# Mutating a minibinder against a Microbacteriaceae STAS domain-containing protein

Target sequence: MTADAESIPLLVTLGHSGDGMFNLRFPPEYRDEILSLLDDNGIEHGTIMEFSAGTDLAIEAVKFLGAGGGLVAISLMIKTFVQRHNGKRVILKRGEFEIEVAGFSEKKTEQFLQTMATEQAQRDAEWRRVVGKMPVDEND

Starting minibinder: DDDKPDSLYTYYMNNTLKIYLESKNRVVIVEIPDATDKEVNEINSILKEVADKFTFKELKKLIYALKNR

Predicted structure:
Amino acid sequence: MTADAESIPLLVTLGHSGDGMFNLRFPPEYRDEILSLLDDNGIEHGTIMEFSAGTDLAIEAVKFLGAGGGLVAISLMIKTFVQRHNGKRVILKRGEFEIEVAGFSEKKTEQFLQTMATEQAQRDAEWRRVVGKMPVDEND
Amino acid sequence: DDDKPDSLYTYYMNNTLKIYLESKNRVVIVEIPDATDKEVNEINSILKEVADKFTFKELKKLIYALKNR
Repeated sequence: MTADAESIPLLVTLGHSGDGMFNLRFPPEYRDEILSLLDDNGIEHGTIMEFSAGTDLAIEAVKFLGAGGGLVAISLMIKTFVQRHNGKRVILKRGEFEIEVAGFSEKKTEQFLQTMATEQAQRDAEWRRVVGKMPVDEND
Repeated sequence: DDDKPDSLYTYYMNNTLKIYLESKNRVVIVEIPDATDKEVNEINSILKEVADKFTFKELKKLIYALKNR
């Protein structure tokens, strides 16, 4: 029993360029549940493992562009997660900005995510321009 | 070329494992299609053990060996 059991951080961070996805980072103990919720809401996703210095958070890339309901589906998945953890504070973070999800409507939660989706889309566009100019890999 | 990479990570979706090896001026992406959960766990374990020990060129050779296993 620890004081940190009162809060569950969900971090939204920039994803890998070009995929129309951003990363959701969360405590590993919720991984199976979050993956199941992503599947239940028809959200395309993939698991990331980072090996450099970093946190112990699990990382899931989640699709906000294309088929599958986009940010609406992601917002609903997050709200469902909040409902399942009624005794805990679920804090959605985007950089230095955060909301306690239970205090926000689904629409406002979606709007909070929209800022990251916009940033990711701009990064994806820049990446596509740059990749066309990169040298050929040293693959024999 | 002899420096350590800026990042090494994997991305697993739709039974395909992608391995990304990045430096300031190069990106190597290797795809391993039809990877099982067991194979993904094994590859991630290997990469976790070696990621901070080898140069970009050495890790590139390792990643291609993992693809061809």

All structures and outcomes here are computed predictions, and no binding has been measured.

## Trial 1: N68E

N68, in the binder's second helix, has no lasting contact with the target. What does a negative charge do here?

Prediction: The ranking is essentially unchanged, and the starting design remains the incumbent. E68 also stays clear of the target, so its charge probably has nothing to attract or repel.

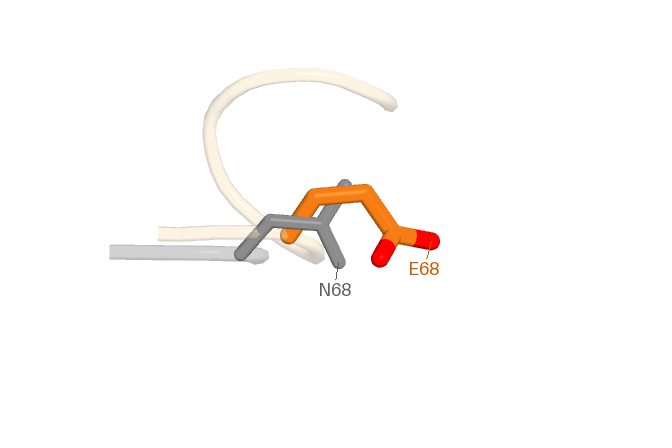
N68E, with the old side chain gray and the new one orange; target residues, blue in other close-ups, are too distant to appear. In every panel, a dashed line is a polar contact in that particular model; some don't hold up in repeat predictions, and the text doesn't count them.

## Trial 2: K61A

K61 lies in the same binder helix and makes no regular contact with the target. Does trimming it to alanine matter?

Prediction: The mutant outperforms the incumbent in silico, and K61A is carried forward. A61 does not engage the target either, so the contacts leave the gain unexplained. Alanine favors helices, which might steady this part of the binder.

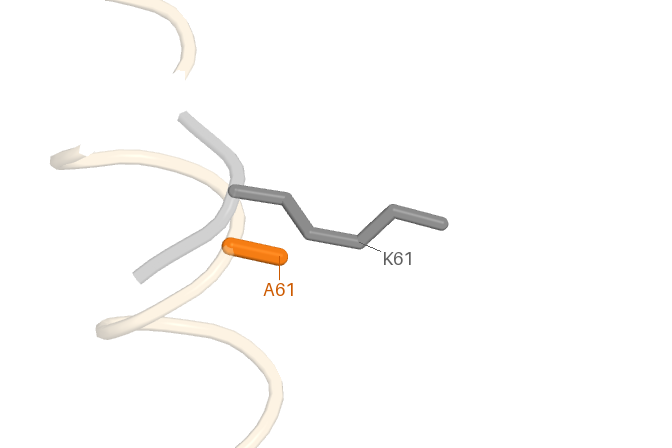
K61A, with no target residue near enough to show.

## Trial 3: Y11R/R26K/D52K/K60E

Y11, in the binder's first strand, rests against target M21, G46, I48 and A61. Binder loop residue R26 grazes target M134 and D137, while D52, in another loop, has no steady partner. K60, in the second helix, brushes target D137 and D140. What follows from rearranging these charges?

Prediction: The variant ranks about level with the incumbent and is not kept. R11 forms a salt bridge with target D19 but retains only I48 of its old partners. K26 and E60 have no lasting contacts, and K52 skims target F51, S52 and A53. The binder shifts, adding a backbone hydrogen bond from its L8 to target F51 and contact between its M13 and target M21. Gains and losses may cancel.

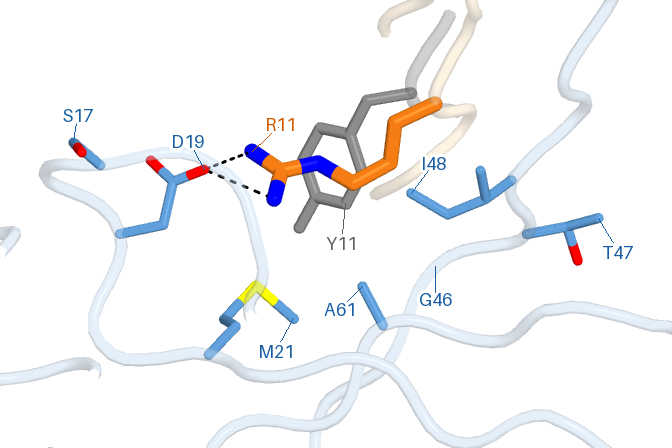
Y11R among target residues including D19, M21, G46, I48 and A61.

## Trial 4: V27E/N44M/L47F/K60R

V27, in the binder's third strand, sits against target W127 and M134 and shares a backbone hydrogen bond with D137. In the first helix, binder N44 meets target M49 and F51, and binder L47 also meets F51. Binder K60 lightly touches target D137 and D140. How do these mutations fare together?

Prediction: Predicted binding is far weaker, and the incumbent stays. The binder cannot be placed reliably, so there are no new contacts to interpret. A charged glutamate facing nonpolar W127 and M134 is a plausible cause, but no mutation is isolated.

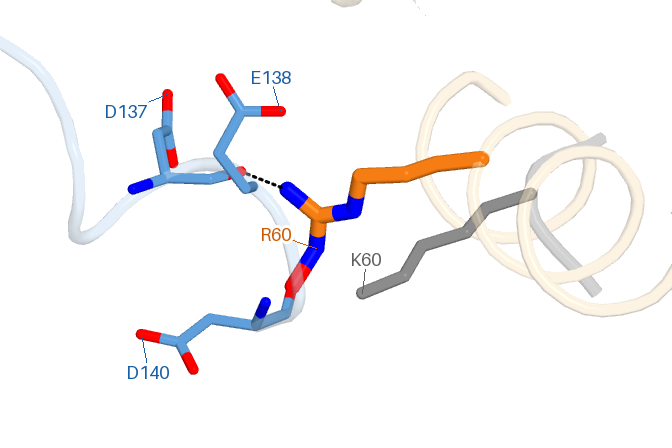
K60R beside target D137, E138 and D140.

## Trial 5: D37E

D37, in the binder's first helix, has no consistent target partner. Does a longer acidic side chain change anything?

Prediction: Predicted affinity holds about steady, and D37 is retained. E37 keeps the same charge and still finds no partner, which likely accounts for the result.

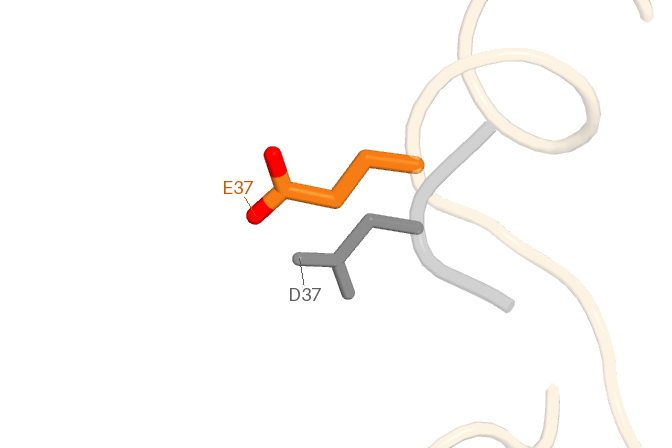
D37E, with no target residue within drawing distance.

## Trial 6: V27N

Binder V27 lies against target W127 and M134, with its backbone hydrogen-bonded to that of D137. What happens when it becomes a polar asparagine?

Prediction: V27N is a poorer predicted binder and is dropped. N27 loses both nonpolar contacts and the backbone bond, keeping only a glancing touch with D137. Elsewhere, binder L8 and Y9 gain hydrogen bonds to target F51 and H16, and binder M13 reaches target M21, without making up the loss. The W127 and M134 patch appears to prefer a nonpolar partner, consistent with trial 4.

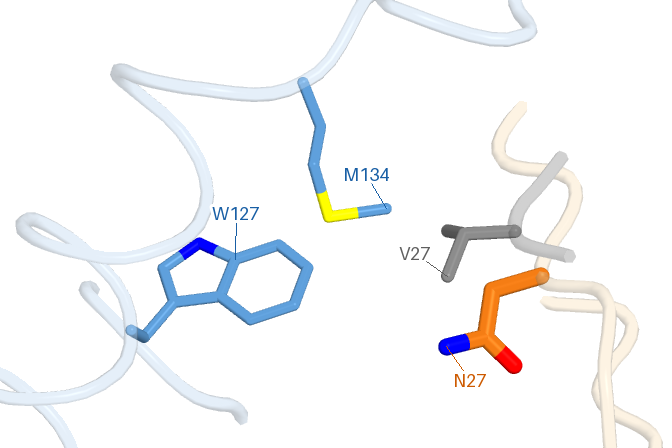
V27N next to target W127 and M134.

## Trial 7: K24G

K24, in a binder loop, makes only faint contact with target M134. What is the effect of removing its side chain?

Prediction: The two designs perform alike in silico, so the incumbent stands. G24 loses the faint contact, which apparently contributes little.

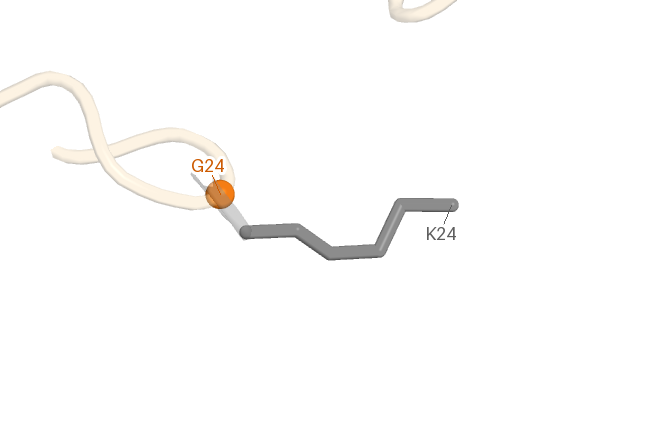
K24G, with no target residue close enough to include.

## Trial 8: R26N/I29L/L47F/Y64R

Binder R26 brushes target M134 and D137, and I29, in the third strand, has no steady partner. Binder L47 leans on target F51, while Y64, in the second helix, hydrogen-bonds to the backbone of target E138. How does the combination compare?

Prediction: There is no appreciable change in rank, and the set is not adopted. N26 and L29 make no lasting contacts, F47 still meets F51, and R64 trades the hydrogen bond for contact with target N139. Binder L8 gains a backbone bond to F51. Since L47F is tolerated here, it seems unlikely to explain trial 4 by itself.

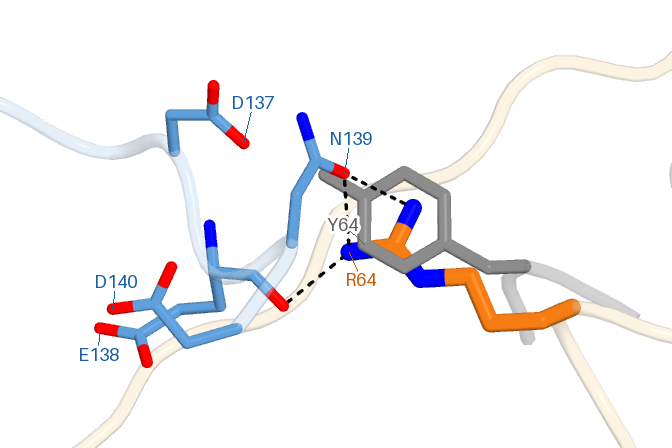
Y64R alongside target D137, E138, N139 and D140.

## Trial 9: I29M

Binder I29 does not regularly reach the target from the third strand. What does a longer, more flexible methionine do?

Prediction: Predicted binding is much the same, and I29 stays. M29 just reaches target E138 and N139, polar residues that probably offer little to a nonpolar side chain.

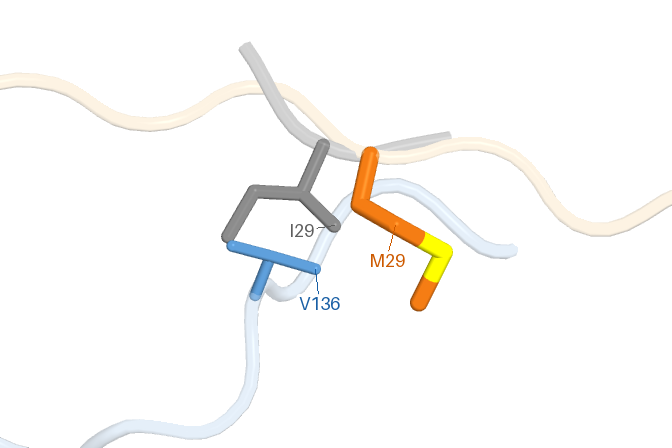
I29M near target V136.

## Trial 10: Y11L

Binder Y11 contacts target M21, G46, I48 and A61 from the first strand. How does a smaller, aliphatic leucine compare with the aromatic ring?

Prediction: Predicted affinity increases, and Y11L joins K61A in the incumbent. L11 keeps G46 and I48, while nearby binder M13 gains contact with target M21. Leucine may fit this largely nonpolar surface more comfortably and leave room for M13, even though it touches fewer residues itself.

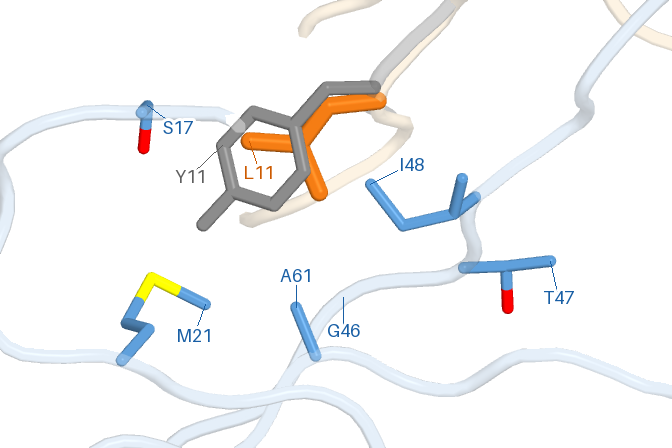
Y11L amid target residues including M21, G46, I48 and A61.

## Trial 11: M13P

M13, in the binder's first strand, stretches across target M21, E44, H45 and G46. What happens with proline in its place?

Prediction: M13P underperforms in silico, so methionine remains. P13 loses M21 and E44 and only skims H45 and G46. Binder Y9 swaps its hydrogen bond to the backbone of target H16 for another to the same residue and picks up target I48, while binder Y20 meets H16. The lost reach is a likely cause, and proline's constrained backbone may also suit the strand poorly.

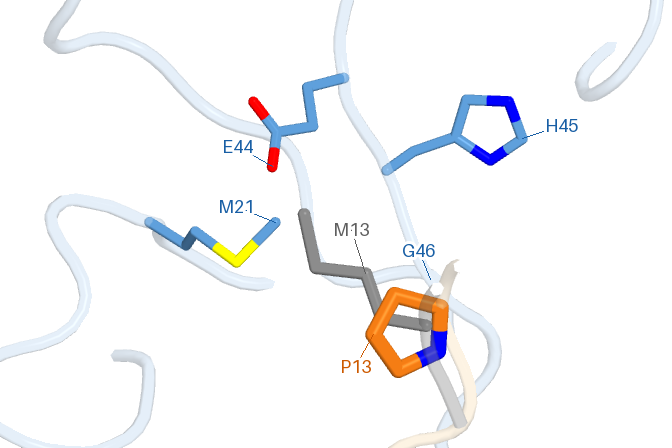
M13P facing target M21, E44, H45 and G46.

## Trial 12: Y64V

In the incumbent, binder Y64 rests on target N139. Does shrinking it to valine matter?

Prediction: The mutant is a comparable predicted binder and is not retained. V64 keeps only a marginal contact with N139. Together with trial 8, this suggests that the aromatic ring contributes little.

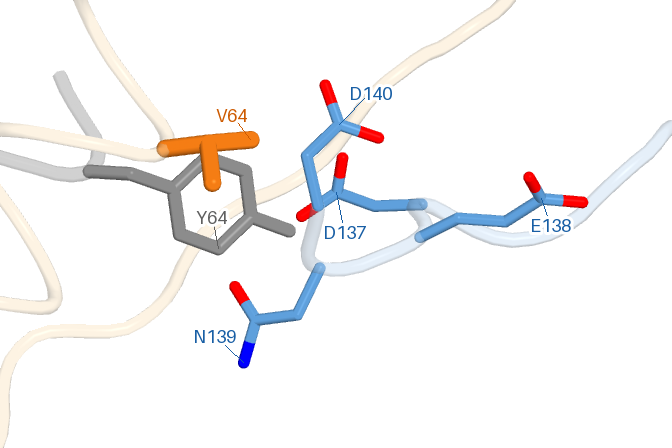
Y64V beside target D137, E138, N139 and D140.

## Trial 13: T10V/L11R/N25K/K60E

In the binder's first strand, T10 pairs its backbone with target M49 and touches F51, and L11 sits against target G46 and I48. Binder loop residue N25 grazes target M134, and binder K60 now forms a salt bridge with target D137. What do these mutations do together?

Prediction: The variant ranks far worse and is discarded. V10 and K25 preserve the old contacts. R11 forms a salt bridge with target D19 and contacts M21 and I48, binder N14 gains a hydrogen bond to target E44, and E60 loses D137.

R11 and E60 also appear in the neutral trial 3, but here they displace a favorable leucine and a salt-bridging lysine. That may explain the difference, though T10V or N25K could contribute.

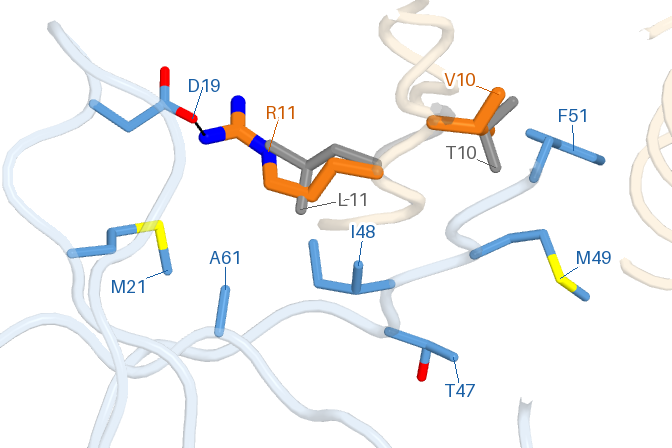
L11R and T10V with target residues including D19, M21, I48, M49 and F51.

## Trial 14: T10V/M13N/E22Y/R26K

Binder T10 engages target M49 and F51, and binder M13 spans target M21, E44, H45 and G46. E22, in the binder's second strand, lightly touches target W127, as binder R26 does M134 and D137. Where does this set rank?

Prediction: Predicted affinity decreases sharply, leaving the incumbent in place. V10 holds its contacts, N13 keeps only H45 and G46, Y22 settles against W127, and K26 brushes only M134. Binder Y9 adds contact with target I48, and binder Y20 hydrogen-bonds to target D19. Losing methionine's reach is one likely cost. T10V, shared with trial 13, is also suspect, but neither trial isolates it.

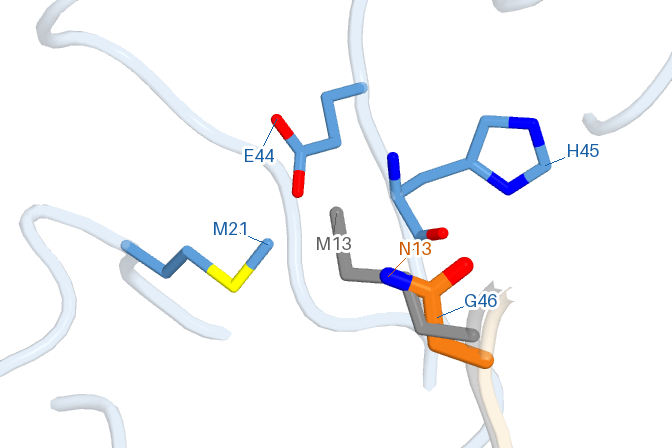
M13N opposite target M21, E44, H45 and G46.

## Trial 15: L8I

L8, in the binder's first strand, lies against target F51. Does moving the branch point of its side chain matter?

Prediction: L8I roughly ties with the incumbent, which keeps leucine. I8 meets F51 too, suggesting that either aliphatic shape serves.

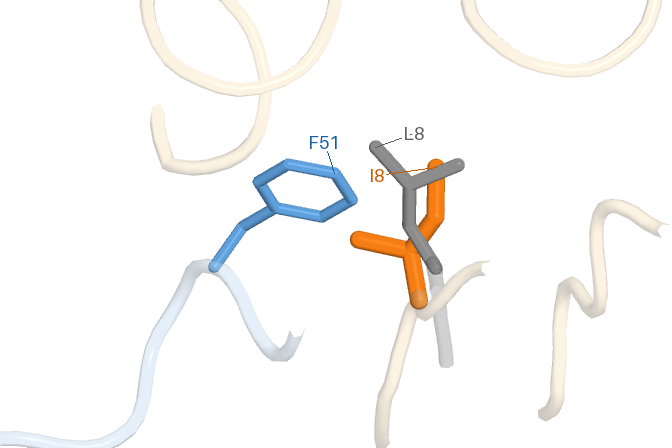
L8I next to target F51.

## Trial 16: P5Y/Y12F/N25D/F54L

Binder loop residues P5 and F54 have no lasting target contacts. Y12, in the first strand, shares a backbone hydrogen bond with target T47, and binder N25 skims target M134. What comes of changing all four?

Prediction: Predicted binding is stronger, and all four mutations enter the incumbent. Y5 and L54 stay off the target, F12 keeps the backbone bond, which needs no hydroxyl, and D25 still skims M134. Binder K60 now also lies against target D137. The effect may be indirect, since contacts at the mutated sites do not explain it, and no single mutation can be credited.

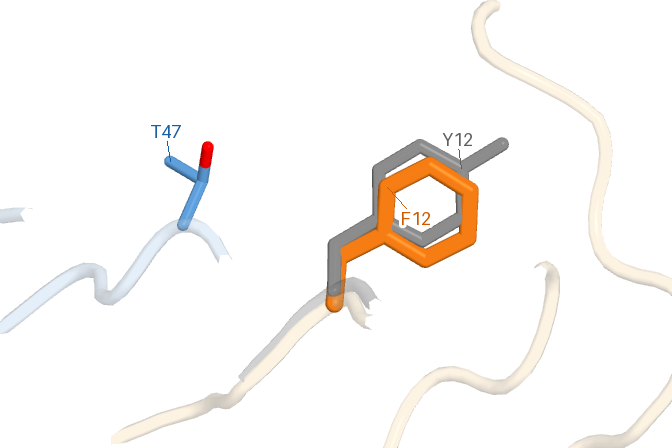
Y12F beside target T47.

## Trial 17: M13N

Binder M13 still covers target M21, E44, H45 and G46. What does asparagine do as the only mutation?

Prediction: The mutant ranks worse, and M13 is kept. N13 hydrogen-bonds to E44 and touches G46 but gives up M21 and H45. The new polar bond apparently cannot replace methionine's broad contact, and both proline and asparagine fail to reach M21.

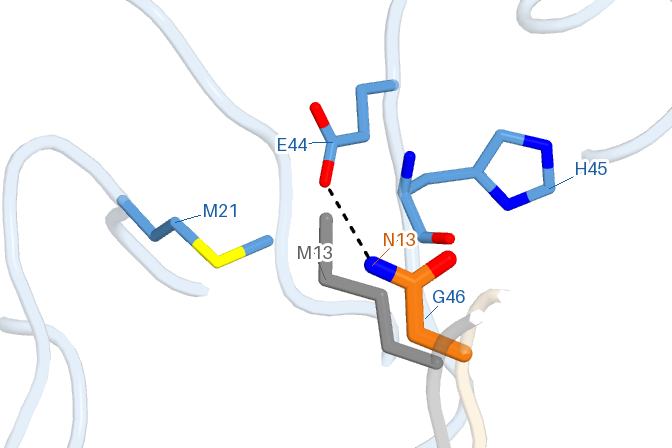
M13N with target M21, E44, H45 and G46.

## Trial 18: T10I

Binder T10 bonds through its backbone to target M49 and rests against F51. How does a larger, nonpolar isoleucine fare?

Prediction: T10I is a poorer predicted binder, so threonine stays. I10 keeps both interactions and adds close contact with M49, but binder V27 loses target M134 and binder A51 loses target F51. Extra bulk may disturb the fit elsewhere. Both variants carrying valine, which is close to threonine in size, also rank worse, so the hydroxyl may matter too, although the contacts show no role for it.

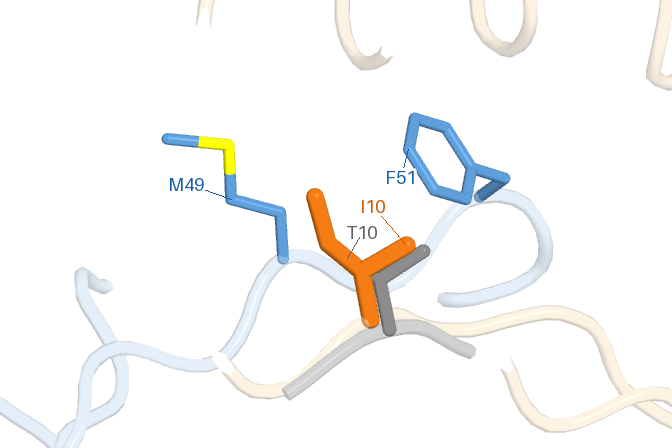
T10I against target M49 and F51.

## The final design

The best design is the incumbent from trial 16, carrying P5Y/Y11L/Y12F/N25D/F54L/K61A. It ranks far better than the starting design, and its interface is predicted with confidence.

Final sequence: DDDKYDSLYTLFMNNTLKIYLESKDRVVIVEIPDATDKEVNEINSILKEVADKLTFKELKALIYALKNR

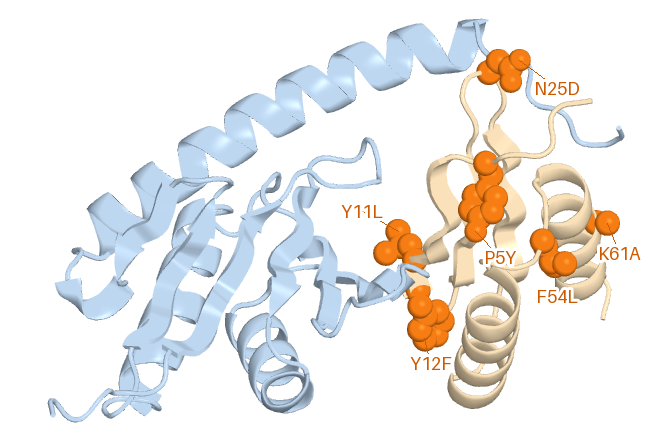
The final complex, with the target pale blue, the binder pale orange and side chains that differ from the start as orange spheres.

## What this target wants from a binder

The predictions favor a first strand that pairs with the target's own, through backbone hydrogen bonds from binder positions 10 and 12 to target M49 and T47. Threonine is preferred at 10, and either tyrosine or phenylalanine maintains the bond at 12. Position 11 does best with leucine against target G46 and I48, and position 13 with a long methionine reaching target M21. Binder Y9 extends this surface to target H16 and E50.

Nonpolar contacts support the strand. Target F51 is surrounded by binder L8, T10, N44, L47, K48 and A51, with isoleucine tolerated at 8 and, in combination, phenylalanine at 47. Target W127 and M134 favor a nonpolar residue such as valine at binder position 27. Lysine at 60 complements target D137, although its contribution is never tested alone.

The predictions argue against polar residues at binder position 27, proline or asparagine at 13, and isoleucine at 10. Evidence against valine at 10, arginine at 11 and glutamate at 60 comes only from combined mutations. Single mutations at 24, 29, 37, 64 and 68 make little difference, and a new hydrogen bond or salt bridge brings no predicted advantage here when nonpolar contact is given up for it.